# Substitutions in a minibinder against an IrrE N-terminal-like domain

The target was a bacterial IrrE N-terminal-like domain-containing protein.

Target sequence: MTTQEKVENWFVPLSTEDLTLKQAHSQLDDFGLEQEDVPLIIQLVENPKFDLPGIDIFHGATNLETHDFIHILLGRGVMIKDEAFVLGFTMGSSNRVTTTEESLFGFITKHVYPKDYRFTDEDLEIFKDAVRLGFISDCQALAKVEYTKYLDWPLNKIRDDIGIEVELLKAYYAIEAKRYPHIKECNRNLVGF

Starting binder sequence: MASPEARRRYAEARSQNSPLFAFLYVFLDPDGDADDLRREYERSPEGQRFQADHPRLARRAAR

Predicted complex (target, then binder):
């Protein structure tokens, strides 16, 4: 299996109970993804390290490591619609995202990001769904959680502690599978249920 | 008034096994008809039961 195939197939299913956050994250080490490999424009938008003091460009911005932990806890891989969901849910979980911010992020991801990272209209539909889902979720603001304390915790214990509602995610993933029946990353997220 | 297409999608959602699925299907409807469907759902027996079972979720979604 090629590296590209491994990346496309990687995710930790939401049904996974006995894995720790550290163990799940170590699976990504095989792909060699580094913060420096992320295009600069994506880092400027999504990584708070590059925000000006006192200015949040987008709520829910995270560095790569925190971003990866959120992927794991939401049970999503690293394909484009997985990314759209994780980014949207993370932004929505801040409970501070505005319609203007959502629209601006949609424009940037659709038209400004490098070709391989651009969102299609369907990707934006998932992103917008995820923003709303994160907004109505009872979880903590996922971008602000200190994940280092959870590295040795089983994934479901973390979800319980920070308020990630597995049943809410399962219901959306069922809708997603019906809406996008031919999209790989939309038809694997309920494995194990 | 919700469009015929929106009503068909809602009817399909109500055939699902989960009240949470039906709620999200209406809540996340991309069409401009979603407000009418949400109000109809909220008045329905299924919507009333959902609000009783998930009052915090229903309250946040009403914003």
């Amino acid at each position: 299996m090629t590296t590209q195939e491994k990346v496309e197939n990687w995710f930790v299913p939401l049904s996974t109970e006995d894995l720790t956050l550290k163990q799940a994250h170590s699976q990504l080490d095989d792909f060699g993804l580094e913060q420096e490999d992320v295009p600069l424009i994506i880092q400027l938008v999504e990584n708070p390290k590059f925000d000006l003091p006192g200015i949040d460009i987008f709520h829910g911005a995270t560095n790569l490591e925190t971003h990866d932990f959120i992927h794991i806890l939401l049970g999503r891989g690293v394909m484009i619609k997985d990314e759209a969901f994780v980014l949207g849910f993370t932004m929505g979980s801040s409970n501070r995202v505005t319609t203007t911010e959502e629209s601006l992020f949609g424009f940037i991801t659709k038209h400004v990001y490098p070709k391989d990272y651009r969102f299609t209209d369907e990707d934006l539909e998932i992103f917008k769904d995820a923003v709303r889902l994160g907004f109505i979720s009872d979880c903590q603001a996922l971008a602000k959680v200190e994940y280092t304390k959870y590295l040795d915790w089983p994934l479901n214990k973390i979800r319980d502690d920070i308020g990630i509602e597995v049943e809410l995610l399962k219901a959306y993933y069922a809708i997603e599978a019906k809406r996008y029946p031919h999209i790989k990353e939309c038809n694997r997220n309920l494995v194990g249920f | 008034m919700a469009s015929p297409e929106a009503r068909r999608r809602y009817a399909e959602a109500r055939s699902q096994n989960s009240p949470l699925f039906a709620f999200l299907y209406v809540f996340l409807d991309p069409d401009g008809d979603a407000d009418d469907l949400r109000r109809e759902y909220e008045r329905s027996p299924e919507g009333q039961r959902f609000q009783a079972d998930h009052p915090r979720l229903a309250r946040r979604a009403a914003r």

All structures and outcomes here were computed predictions, untested by experiment.

## 1. L20F and F21W

In the binder's second helix, Leu20 packed against target Glu167, Leu168 and Ala171, and Phe21 against Ala174, Ile175 and Lys178. Per the model, enlarging both probably impaired recognition severely. No reliable pose emerged; crowding was plausible, but neither substitution could be singled out.

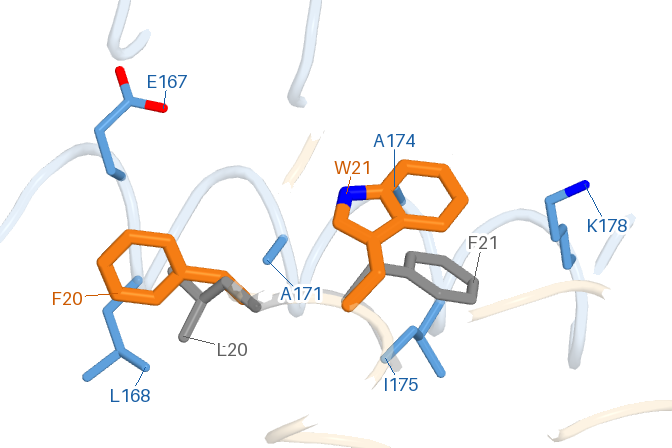
L20F and F21W near target Leu168, Ala171 and Ile175, with old side chains gray, new ones orange and target residues blue. These views use one predicted model apiece and draw its polar contacts as dashes; the text follows the consensus of the predictions, so the two can differ.

## 2. L20N and L24M

Binder Leu24, a turn beyond Leu20, lay against target Leu133, Leu168, Ala171 and Tyr172. The variant with L20N and L24M was predicted to engage far less strongly than the parent sequence. Its placement was uncertain, perhaps because a small amide and a flexible methionine fitted this nonpolar surface poorly.

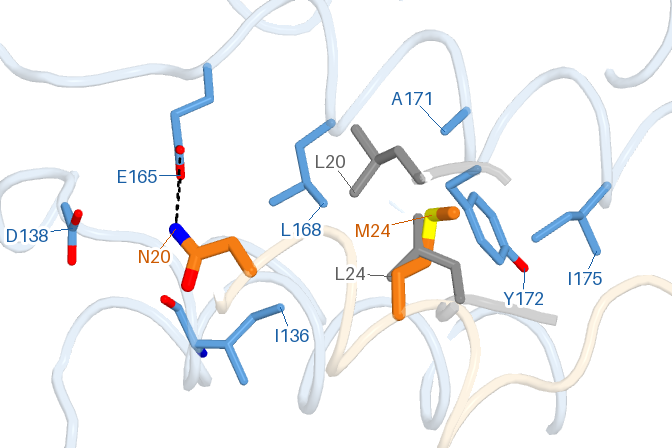
L20N and L24M near target Leu168, Ala171 and Tyr172.

## 3. F21V and P30R

F21V shrank the binder side chain on target Ile175, while P30R replaced a loop proline that grazed target Arg179. With both present, the binder's hold was expected to tighten, and this candidate became the parent sequence.

Val21 touched target Ala171 and Ile175, and binder Leu24 also reached Ile175. Arg30 formed salt bridges with target Glu125 and Asp129, which may have outweighed its proximity to the positive Arg132.

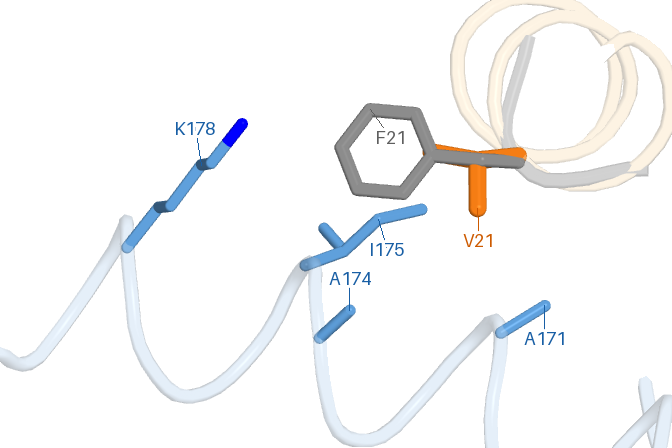
F21V near target Ala171 and Ile175.

## 4. L20H and L57Q

Binder Leu20 still met target Glu167, Leu168 and Ala171, and Leu57, in the fifth helix, rested on Ile136. The binder with L20H and L57Q fell far short of the parent sequence in the prediction. With no dependable pose, the loss of either nonpolar contact could have been responsible.

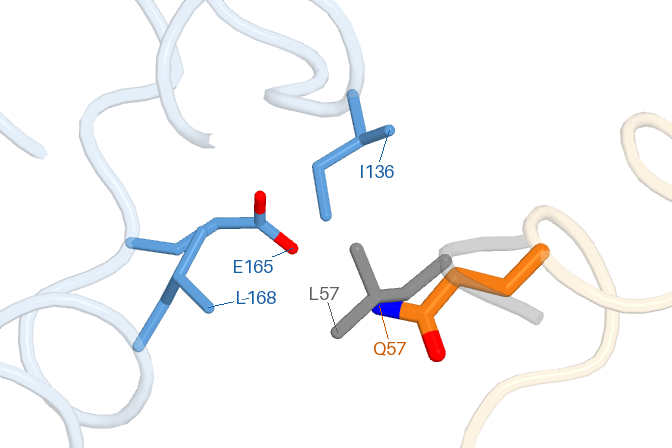
L57Q near target Ile136 and Leu168, with the variant overlaid on the earlier pose.

## 5. V21Y and D29S

Binder Val21 touched target Ala171 and Ile175; loop residue Asp29 had no lasting contact. Together, V21Y and D29S boosted predicted binding and were carried forward.

Tyr21 covered target Ala174 and Ile175, while Ser29 remained unengaged. The broader ring may have helped, although binder Leu24 and Tyr25 left Ile175, and Arg30 lost its bridge to Glu125.

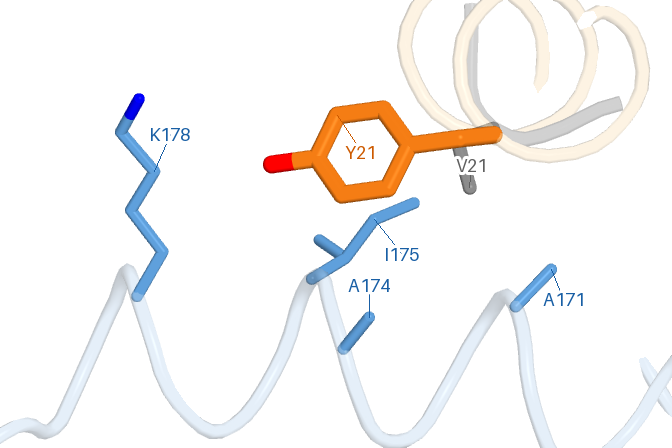
V21Y near target Ala174 and Ile175.

## 6. L24Q and R63K

Binder Leu24 occupied the patch around target Leu133 and Tyr172, and the terminal Arg63 hydrogen-bonded to Asn95 and the Phe135 backbone. The model indicated impaired binding for L24Q with R63K.

Gln24 hydrogen-bonded to the backbone of target Leu168 and Tyr172, but probably paid a price for burying its amide. Lys63 kept only its packing on Phe135, and binder Arg60 lost a salt bridge to Asp138.

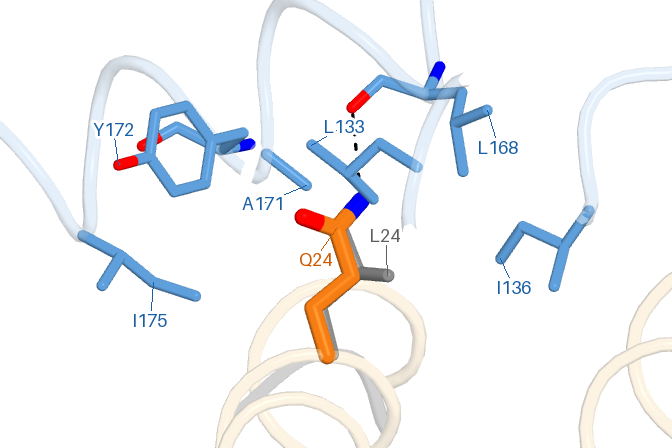
L24Q near target Leu133, Leu168 and Tyr172.

## 7. A61L

Ala61, in the binder's fifth helix, only brushed target Ile136. According to the model, A61L probably impaired recognition. Leu61 found no steady partner and binder Leu57 lost Ile136, suggesting that the extra bulk disturbed neighboring packing.

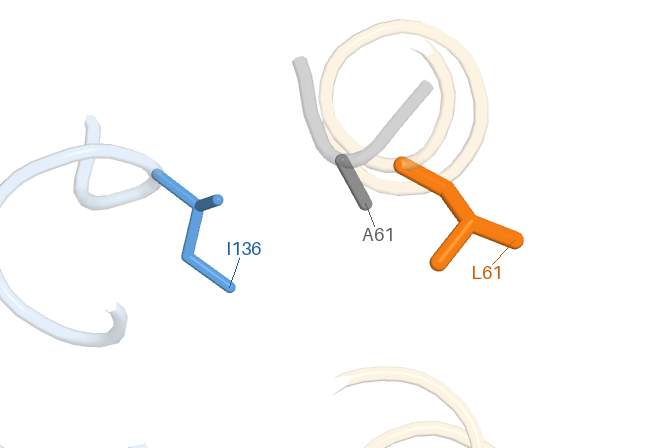
A61L near target Ile136.

## 8. L20R and A61S

These substitutions replaced the binder's leucine on target Leu168 and its alanine beside Ile136. The variant's predicted engagement was much weaker than that of the parent sequence. Arginine might in principle have paired with target Glu167, but no trustworthy pose was available to explain the result.

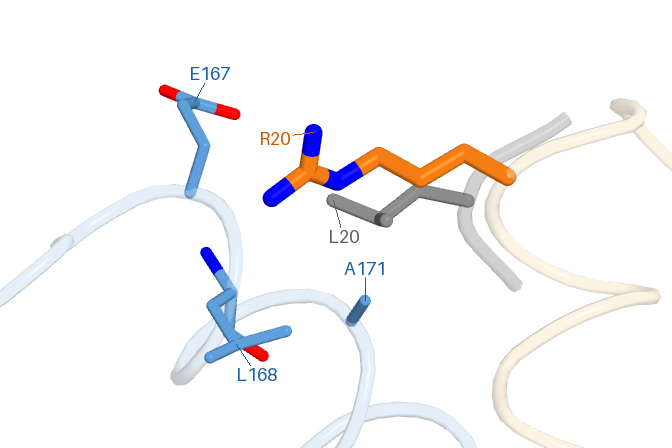
L20R near target Glu167, Leu168 and Ala171.

## 9. Q16D and R30P

Gln16, in the binder's first helix, grazed target Lys178, and Arg30 formed a salt bridge with Asp129. Given Q16D and R30P, the hold was expected to loosen. Neither new residue made a stable contact, so the lost bridge was the likelier cause.

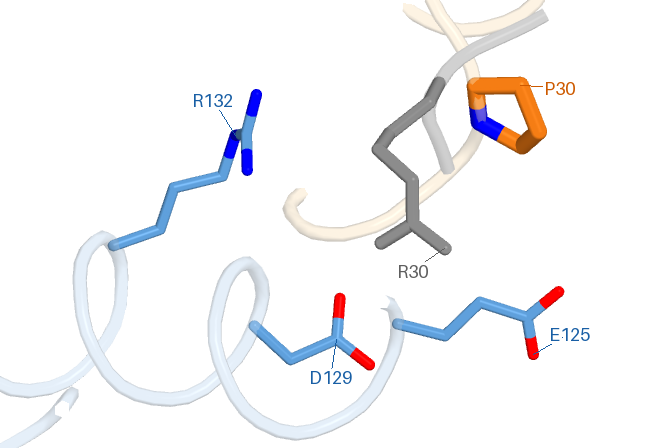
R30P near target Glu125, Asp129 and Arg132.

## 10. L20F and Y21N

Binder Leu20 and Tyr21 covered the target helix from Glu167 to Ile175. With L20F and Y21N, the modelled binder greatly underperformed the parent sequence and had no convincing pose. Both candidates containing Phe20 had now fared badly, though each also altered position 21.

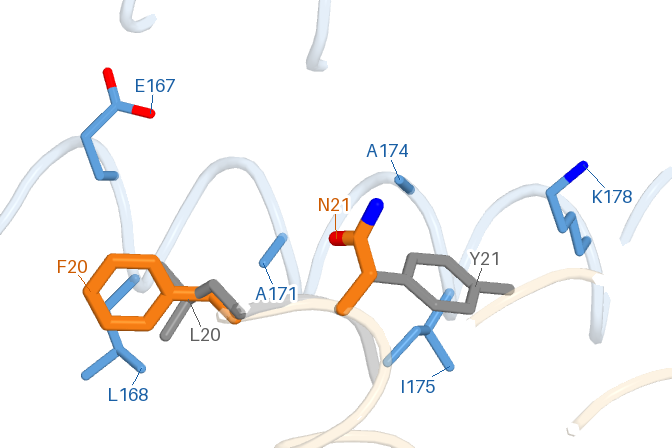
L20F and Y21N near target Leu168, Ala174 and Ile175.

## 11. Y21L and L28R

Binder Tyr21 lay on target Ala174 and Ile175, and Leu28, in the same helix, on Asp129, Arg132 and Tyr172. Y21L with L28R sharply reduced predicted binding.

The binder shifted: Leu21 met target Asp129, Ile175 and Arg179, while Leu20 and Leu24 left Leu168. Arg28 scarcely reached target Arg132 and Phe135, possibly because a positive charge could not settle where leucine had packed beside Arg132.

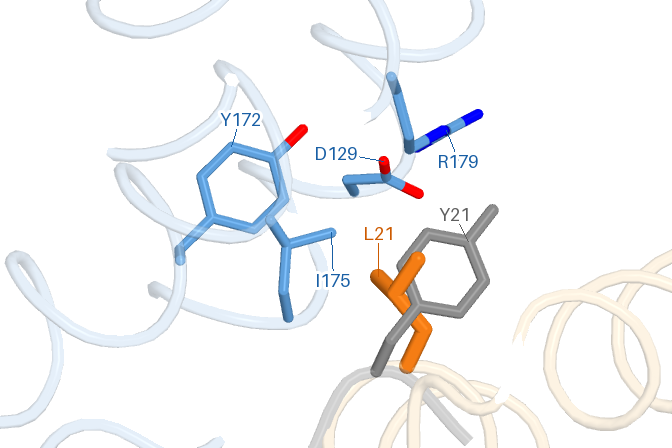
Y21L near target Asp129, Ile175 and Arg179, with the old binder overlaid on the new pose.

## 12. L20A and F23L

Binder Leu20 packed around target Leu168, while Phe23 lightly touched Ile136. The model indicated greatly impaired binding when both were shortened.

In the altered pose, Ala20 only skimmed target Ala171, Leu23 had no steady contact, and binder Arg60 lost Ile136 and Asp138. The smaller side chains probably left too little surface to anchor the helix.

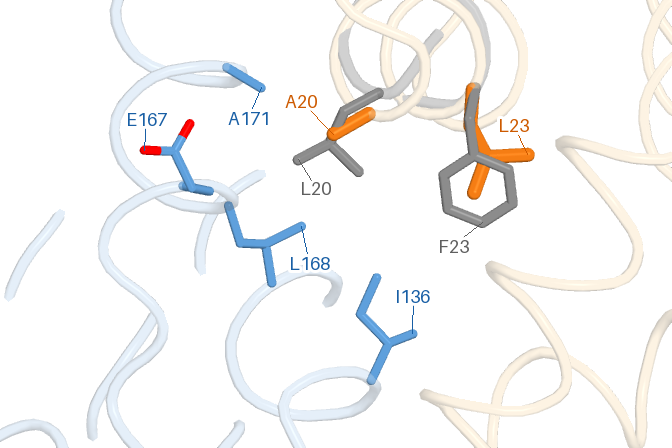
L20A and F23L near target Ile136, Leu168 and Ala171.

## 13. L28F

Binder Leu28 sat against target Asp129, Arg132 and Tyr172. Per the model, L28F probably enhanced recognition, and it joined the parent sequence.

Phe28 kept those contacts, added target Leu133 and hydrogen-bonded through its backbone to Arg179. The backbone of binder Phe27 also bonded to Arg132. This substitution earned the credit alone, most likely because its ring filled the site more fully.

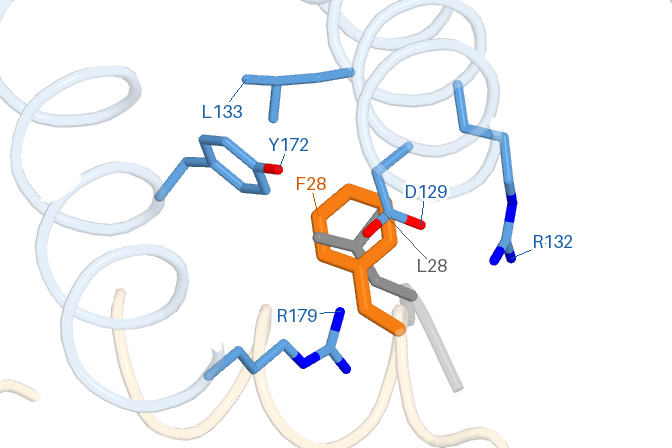
L28F near target Arg132, Leu133 and Tyr172.

## 14. L20H and R63I

Binder Leu20 touched target Glu167, Leu168 and Ala171, and Arg63 now simply packed on Phe135. The variant with L20H and R63I was predicted to engage more strongly than the parent sequence, which it replaced.

His20 retained target Glu167 and Leu168, and Ile63 offered Phe135 a nonpolar partner. Binder Phe28 gained Ile136 as Phe27 lost it, and Arg30 regained its Glu125 bridge. The credit could not be divided, but histidine's acceptance here cast suspicion on L57Q in candidate 4.

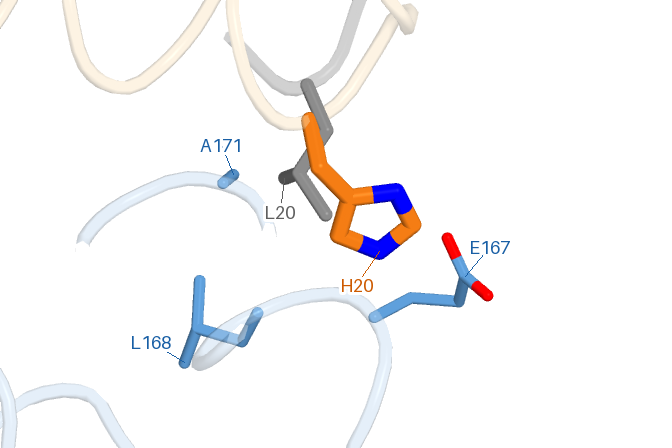
L20H near target Glu167, Leu168 and Ala171.

## 15. L24A and L57Q

Binder Leu24 contacted target Leu133, Leu168, Ala171 and Tyr172, while Leu57 spanned Ile136 and Leu168. With L24A and L57Q, the hold was expected to loosen drastically.

The binder moved, leaving Ala24 on target Ala171 alone and Gln57 hardly reaching Phe135. Both helices had apparently lost a hydrophobic anchor.

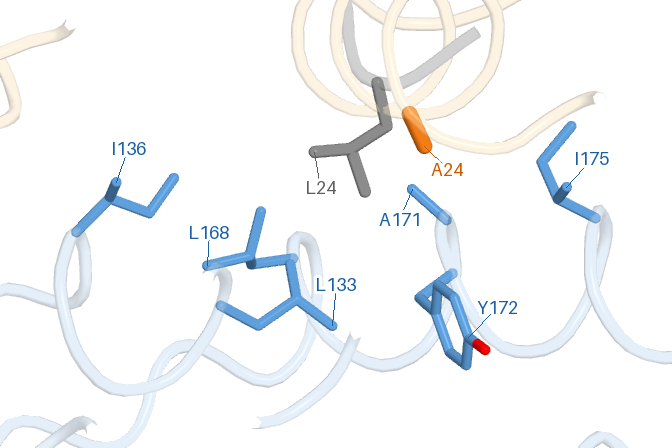
L24A near target Leu133, Leu168, Ala171 and Tyr172.

## 16. F27Y and R30P

The backbone of binder Phe27 bonded to target Arg132, while Arg30 bridged to Glu125 and Asp129 and hydrogen-bonded to Tyr180. The binder with F27Y and R30P trailed the parent sequence widely in the prediction.

Tyr27 only grazed target Arg132, Pro30 held nothing steadily, and binder Phe28 lost Ile136. As in candidate 9, removing the arginine probably contributed.

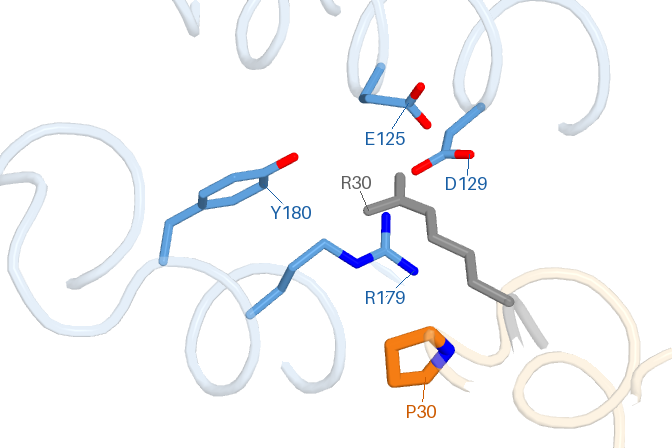
R30P near target Glu125, Asp129 and Tyr180.

## What the predictions favored

Candidate 14 was the best overall, predicted to be far better than the start, with a confidently modelled interface. It carried L20H, F21Y, L28F, D29S, P30R and R63I.

Final binder sequence: MASPEARRRYAEARSQNSPHYAFLYVFFSRDGDADDLRREYERSPEGQRFQADHPRLARRAAI

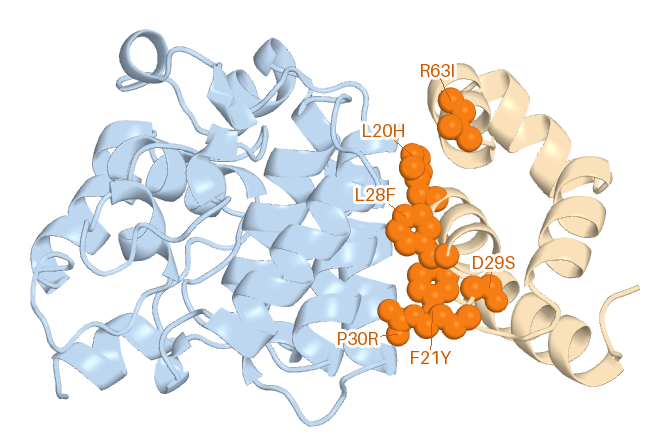
The final complex, with the target pale blue, the binder pale orange and substituted side chains as orange spheres.

The predictions favored a hydrophobic center, with binder Leu24, Phe28 and Leu57 covering target Leu133, Ile136, Leu168 and Tyr172. Beside it, they favored tyrosine at binder position 21 over target Ile175, and leucine or histidine at 20 against Glu167 and Leu168.

At the edges, binder Arg30 suited target Glu125 and Asp129, Arg56 paired with Asp138, and Arg60 bonded to Asn95 and the Phe135 backbone. Binder Ile63 packed on Phe135.

The predictions disfavored polar or charged residues at binder positions 24, 28 and 57, alanine at 20 or 24, proline at 30 and leucine at 61. Only the last was tested alone; the others were inferred from paired substitutions.